# Mutating a minibinder against an archaemetzincin metalloprotease

The target was an archaemetzincin family Zn-dependent metalloprotease from Candidatus Borrarchaeum sp.

Target sequence: MINLHCKLLIITFDEIDILQKIKRRVKEYLGCDSVDNKTSSYPKARMRFIQLNASDFLPTLVSLKNGYDFVLGIVKADLYLPHLNFVLGVAHPQESVCIISLARLRSSDRQQYIGRAVKEAIHELGHLFGLDHCNDPKCVMRFSNTVTETDFKDDKYCEKCLQLLQK

Starting minibinder sequence: QEEISEEEFERLKAEIKRVAREAFKERGVELDESDEEDDYDVYASGNSGPATEEDLLFNVNLAHEEGDERNKQMLEELKEYLKQ

Here is the predicted structure of the unmutated complex.
């Protein structure tokens, strides 16, 4: 149980049927004072094949922050960055915004889908809290190169990462 | 089973891209035609490997799930080709 006493804003760029489940699990785990959600249209975005550039979403998230401590964007489009084949999520700690893409996290198993989304959300938010990638393969802060690696790790920060949050 | 030529494969990819571009535009998404590589200093979670045929199939499936009926027949043909 973590108790960050923060105000989190979730920005959705699409209709997200699992949004309330993500919101509840993130709020409960992190101990946020509040978690609100709002919608946004897509920003102007660069396109590679059928993917959109993840960085093009960050300025919109920054502009919508409006006194919240952190912003988590959620999008259904598949995302890329120039040096990556695809992106599960991106965090910009200097502006306290991050975004996750649900495109690669989808599953016919609804509990797996929700679990993947929650893990990725907690991972990206962890970067905003000052955490780096962790070497523990079960820690949610472990770098995930594939969704299978996301499935292997827990939905919680390990003891080492929790100690870093206390500083 | 009859194999799709490399030219037919590339034409199919180009058509899927065109349809996806149109679907984004119909949703009101403004697309940037630039291929410029610039980035913020960010953390990223994602795949650093080379693109594969599995990635192409994933992208075709995603376009189909976004409700692009114009692409359904081509998607099924491409799926069958990729499963060989």

All structures and effects on binding described here were computed by a predictive model, and none was measured in an experiment.

## Variant 1: S34E and N47P

The loop mutations S34E and N47P left predicted binding about the same as that of the starting design. Binder S34 had grazed target R46, whereas glutamate lay against target R48. Proline at position 47 kept a backbone hydrogen bond to target N85 and contact with F86. Lacking both an amide hydrogen and a polar side chain, it gave up the asparagine's other hydrogen bonds. New salt bridges elsewhere may have compensated. Neither mutation was kept.

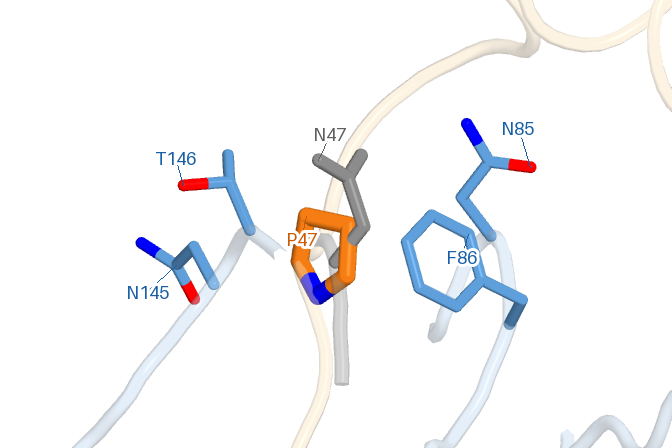
Binder N47P beside target N85, F86 and N145, with the old side chain in gray, the new one in orange and target residues in blue. The close-ups each come from a single predicted structure, whose polar contacts are dashed; a bond that most other predictions lack is treated as absent in the text.

## Variant 2: F9Y and N47P

Pairing F9Y with N47P made no appreciable difference to predicted binding. Neither aromatic residue at position 9, in the binder's first helix, touched the target consistently. Proline again held on to target N85 and F86, suggesting that the asparagine's additional hydrogen bonds were dispensable. The starting design remained the best so far.

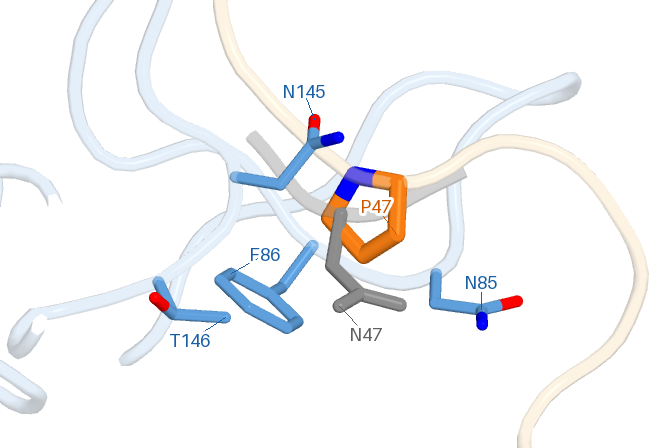
Binder N47P with target N85, F86, N145 and T146.

## Variant 3: E30V and P50H

With the loop mutations E30V and P50H, the design was predicted to bind about as well as the start. Valine lost the salt bridge from binder E30 to target K44, but still leaned on that lysine and kept the backbone hydrogen bond to target A45. Position 50 only brushed target N85, before and after. The salt bridge appeared nonessential, and neither mutation was adopted.

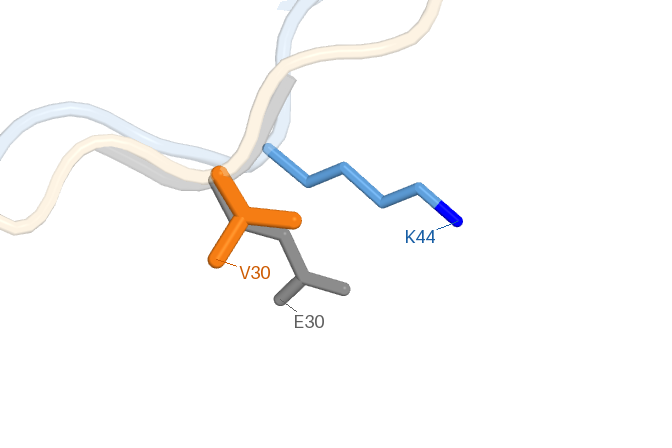
Binder E30V next to target K44.

## Variant 4: R27A and V42A

R27A and V42A together made a far poorer predicted binder and were discarded. In the first helix, binder R27 had formed a salt bridge with target D14 and rested against Y42. In the loop, binder V42 had nestled against target V90, A91 and H92. Alanine offers neither the charge nor the bulk for these roles, but the variant could not be placed reliably on the target, and either loss might have been responsible.

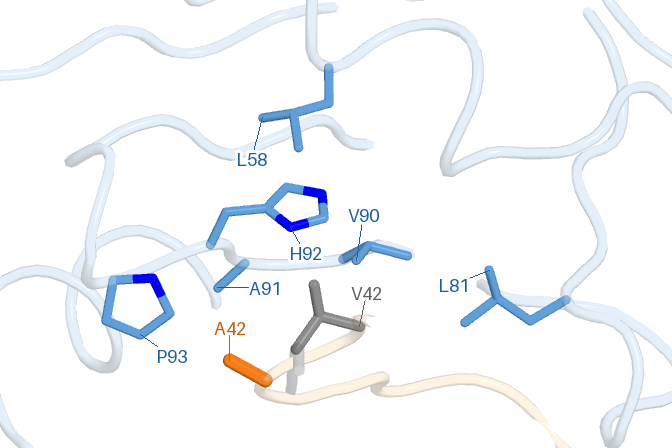
Binder V42A among target L58, L81, V90, A91 and H92.

## Variant 5: L31Y and S45G

The variant carrying L31Y and S45G was predicted to bind far worse than the start. In the binder's loop, L31 had lain against target M47, and S45 had made backbone hydrogen bonds to target L88 and G89. No dependable bound structure emerged. Tyrosine may have fitted the leucine's space poorly, or glycine may have made the loop too flexible. Both were dropped.

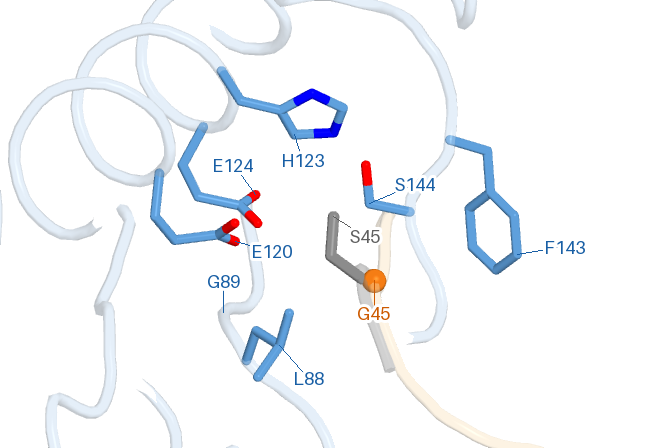
Binder S45G near target L88, G89, H123 and F143.

## Variant 6: Y43F and N59L

Predicted binding was essentially unchanged by Y43F and N59L. In the loop, phenylalanine preserved the backbone hydrogen bond to target A91 and the contacts with P93 and H127, losing only that with D132. The tyrosine hydroxyl thus seemed to matter little. In the second helix, binder L59 touched target I50, as asparagine had, and also reached F49. The starting design was retained.

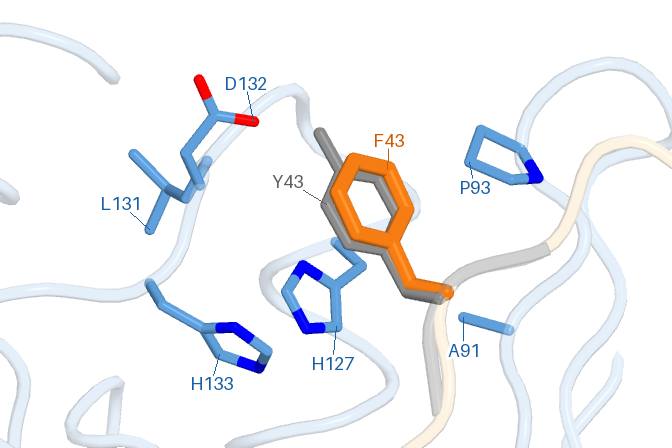
Binder Y43F with target A91, P93, H127 and D132.

## Variant 7: A44V and S45R

The adjacent loop mutations A44V and S45R gave a poorer predicted binder and were not kept. Binder A44 had lightly touched target residues including L81, L84 and V90, whereas valine only skimmed N85. Arginine lost the serine's backbone hydrogen bonds and found no lasting partner. The binder shifted, separating its Y40 from target S55 and L58, and its V42 from target V90. The larger side chains probably could not both fit the original arrangement.

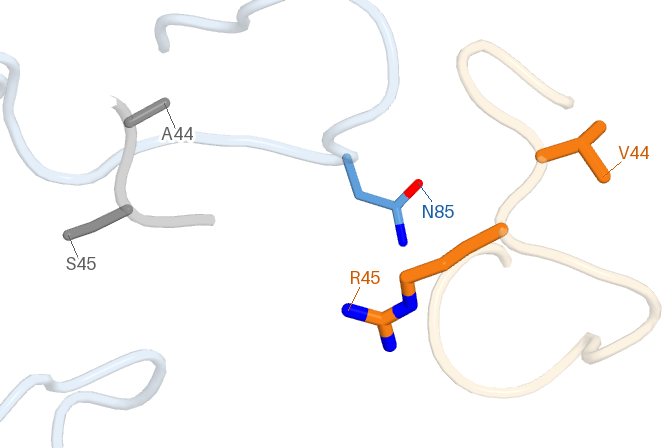
Binder S45R and A44V near target N85, with the old binder laid onto the new pose.

## Variant 8: L31A and E37F

After the loop mutations L31A and E37F, the design was predicted to bind far worse. Binder L31 had contacted target M47, while E37 had scarcely reached target H83. The new complex was too uncertain to interpret. Together with variant 5, this suggested a need for leucine's size and shape at position 31, although each change there came with another mutation. The start remained the best design so far.

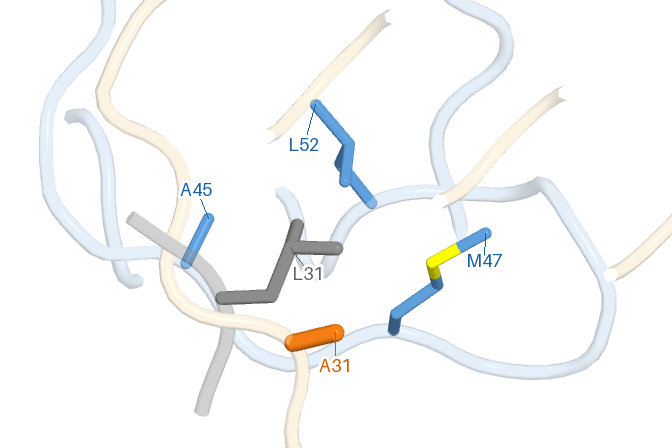
Binder L31A beside target A45, M47 and L52.

## Variant 9: A20G and N59L

A20G and N59L together made a better predicted binder. In the first helix, binder A20 had pressed against target I50. Glycine barely reached it, but binder I16 and F24 now did, as though removing the methyl group let them settle closer. Binder L59 exchanged contact with target I50 for F49 and Q51. Some contacts disappeared, including the salt bridge from binder D55 to target R104.

N59L had brought no gain alongside Y43F, which hinted at a role for glycine without isolating it. Both mutations were carried forward into the best design so far.

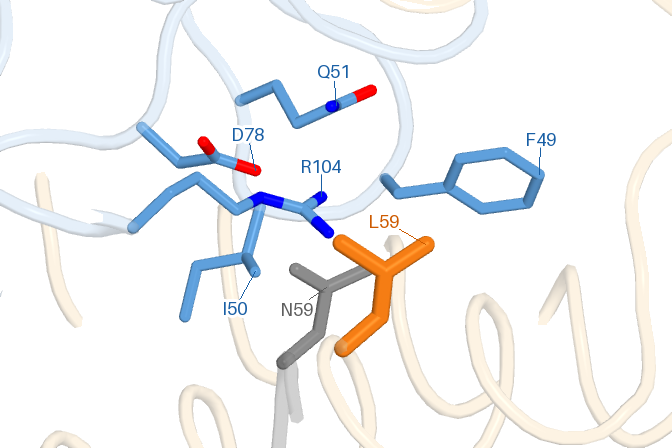
Binder N59L among target F49, I50 and Q51.

## Variant 10: K13E and N47P

With K13E and N47P added, the variant was predicted to bind better than the best design so far, and replaced it. Position 13, in the first helix, touched target F49 as either lysine or glutamate. Proline retained its hold on target N85 and F86. Binder S45 lost its backbone hydrogen bonds, G46 gained one to target N145, and binder F9 and L56 came against target F49.

Because N47P had appeared in variants with no gain, the charge reversal may have contributed, perhaps by suiting a target loop that carries K44, R46 and R48. No new salt bridge supported this idea, however.

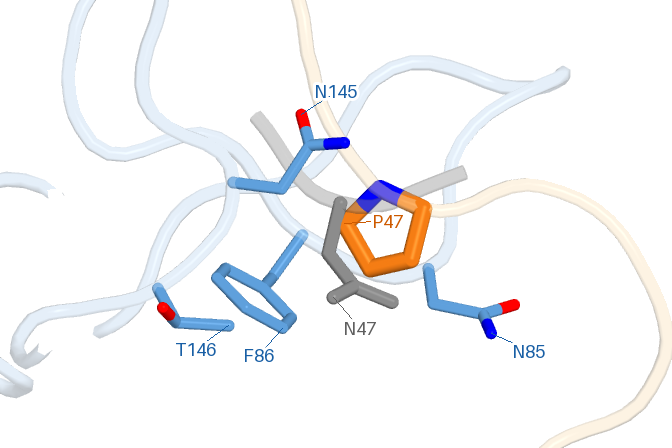
Binder N47P alongside target N85, F86, N145 and T146.

## Variant 11: P47L and P50G

Replacing loop prolines through P47L and P50G produced a poorer predicted binder. Leucine restored a backbone hydrogen bond to target F86, glycine made one to target N85, and binder S45 regained its bonds to target L88 and G89. The bond from binder G46 to target N145 was lost, but the contacts overall did not explain the decline. Proline restricts the backbone, so a looser loop may have cost more to order on binding. Both prolines stayed.

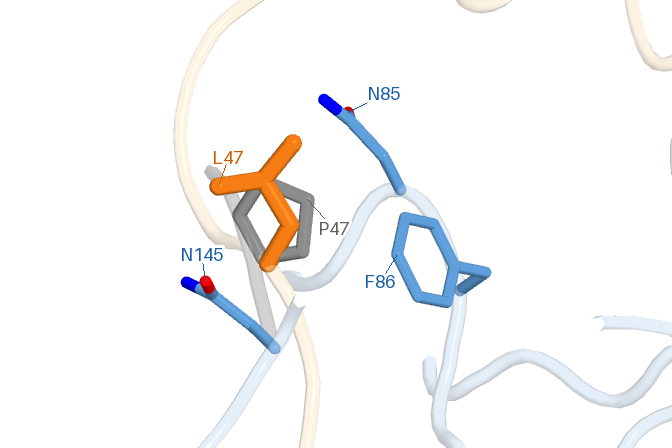
Binder P47L with target N85, F86 and N145.

## Variant 12: G20L and E65D

The combination of G20L and E65D was predicted to bind far worse and was set aside. Binder G20 had sat just within reach of target M47 and I50, and E65, in the second helix, had formed a salt bridge with target R106. No trustworthy placement was found for the variant. Leucine may have wedged the first helix away from the target, while the shorter aspartate may have fallen short of the arginine.

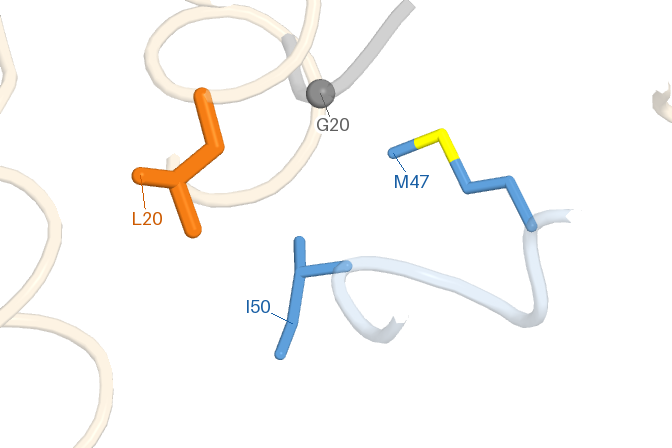
Binder G20L facing target M47 and I50.

## Variant 13: A51M and N71D

Introducing A51M and N71D yielded a better predicted binder, which became the best design so far. In the loop, binder A51 had only grazed target N85. The longer, flexible methionine lay against both N85 and the hydrophobic ring of target F49, and binder L62 gained contact with target D78. Position 71, in the third helix, had no persistent contact in either form, making methionine the likelier, though unproven, contributor.

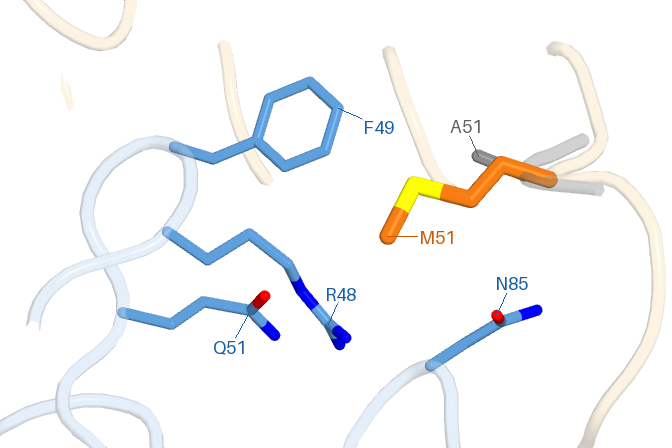
Binder A51M near target R48, F49, Q51 and N85.

## Variant 14: I16L and A44M

With I16L and A44M, the design was predicted to bind worse, so neither was retained. In the first helix, binder I16 had touched both target F49 and I50, but the differently branched leucine reached only F49. Methionine at position 44 traded target V90 for L81 and L84. Binder G46 also lost its hydrogen bond to target N145, and L56 parted from target F49. Shape seemed to matter beyond hydrophobicity at one or both sites.

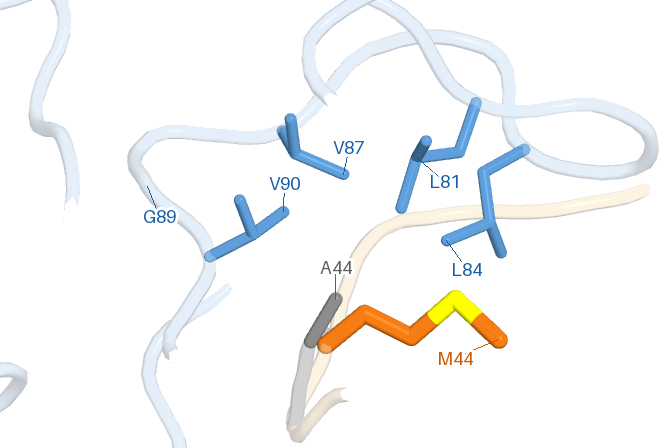
Binder A44M among target L81, L84 and V90.

## Variant 15: E13K and L62Q

A poorer predicted binder resulted from E13K and L62Q. Lysine at position 13 still touched target F49, but binder F9 no longer did, mirroring variant 10. In the second helix, glutamine kept the leucine's contact with target I50 and lost that with D78. Either the restored positive charge or a polar amide beside target I50 could have been unfavorable. The binder kept E13 and L62.

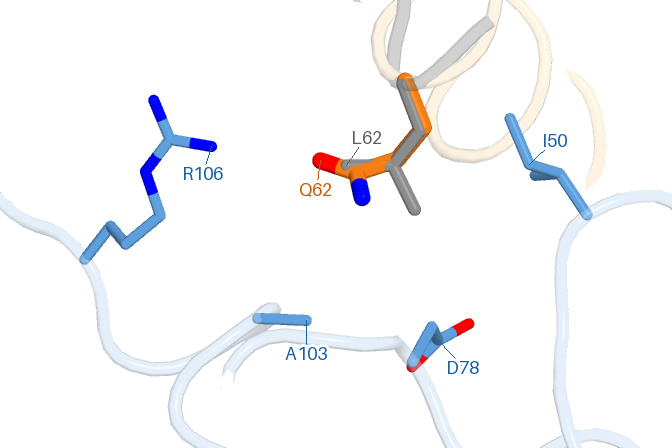
Binder L62Q with target I50, D78, A103 and R106.

## Variant 16: I16Y and E36G

The variant with I16Y and E36G was predicted to bind far worse and was discarded. Tyrosine, like leucine before it, touched target F49 but not I50. Glycine in the loop preserved the backbone hydrogen bond to target R46. Elsewhere, binder E30 lost its salt bridge to target K44 and G49 its hydrogen bond to target N85, while binder Y43 gained one to target D132. These modest changes did not readily explain so large a decline, though a bulky ring or a slacker loop may have contributed.

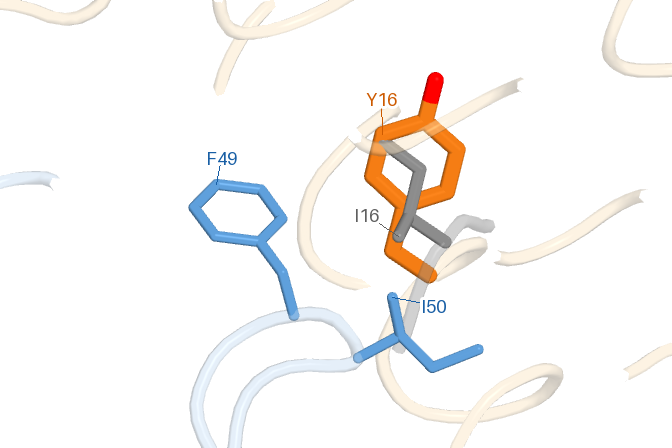
Binder I16Y beside target F49 and I50.

## Variant 17: V29L and S48H

The loop mutations V29L and S48H led to a poorer predicted binder and were not adopted. Position 29 still rested on target Y42, and position 48 still skimmed target H83, L84 and N85, so the local contacts offered no explanation. Binder F24 lost contact with target A77, and binder Y40 with target H92, suggesting an indirect effect.

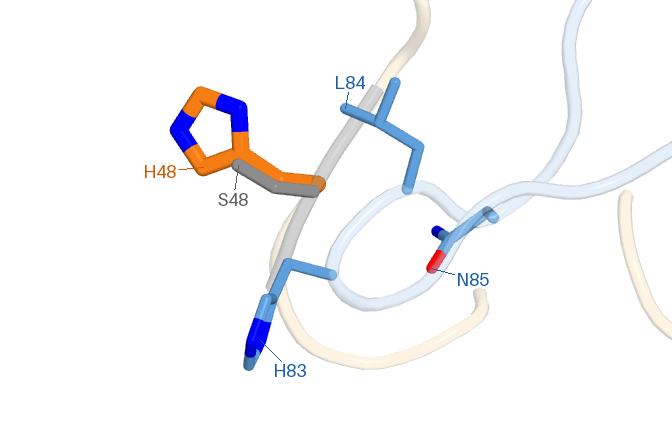
Binder S48H near target H83, L84 and N85.

## The final design and what the target favors

The best design overall was variant 13, which carried K13E, A20G, N47P, A51M, N59L and N71D. It was predicted to bind far better than the start, with a confidently modelled interface.

Final sequence: QEEISEEEFERLEAEIKRVGREAFKERGVELDESDEEDDYDVYASGPSGPMTEEDLLFLVNLAHEEGDERDKQMLEELKEYLKQ

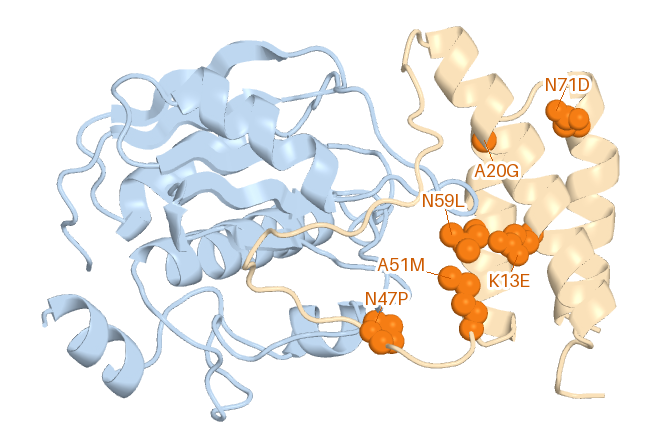
The whole final complex, with the target in pale blue, the binder in pale orange and side chains that differ from the start as orange spheres.

The predictions favored a close, largely hydrophobic fit around target M47, F49 and I50. Binder F9, I16, F24, L31, M51, L56, L59 and L62 supplied it, with glycine leaving room at position 20. Around this patch, binder R27, E30, D38 and E65 paired with the opposite charges of target D14, K44, R46 and R106, although the E30 charge seemed expendable. Glutamate appeared preferable to lysine at binder position 13.

Along the target strand from G89 to H92 and its surroundings, the predictions favored a binder loop with aromatic residues at 40 and 43, valine at 42, and small residues at 44 and 45. Backbone hydrogen bonds tied the loop to target A45, N85 and A91, and prolines at binder positions 47 and 50 probably steadied it.

Because mutations came in pairs, these single-position preferences remained inferences. With that limit, the predictions argued against bulk at binder positions 20, 44 and 45, reshaping I16 or L31, trimming R27 and V42 together, and removing both loop prolines, even in exchange for additional hydrogen bonds.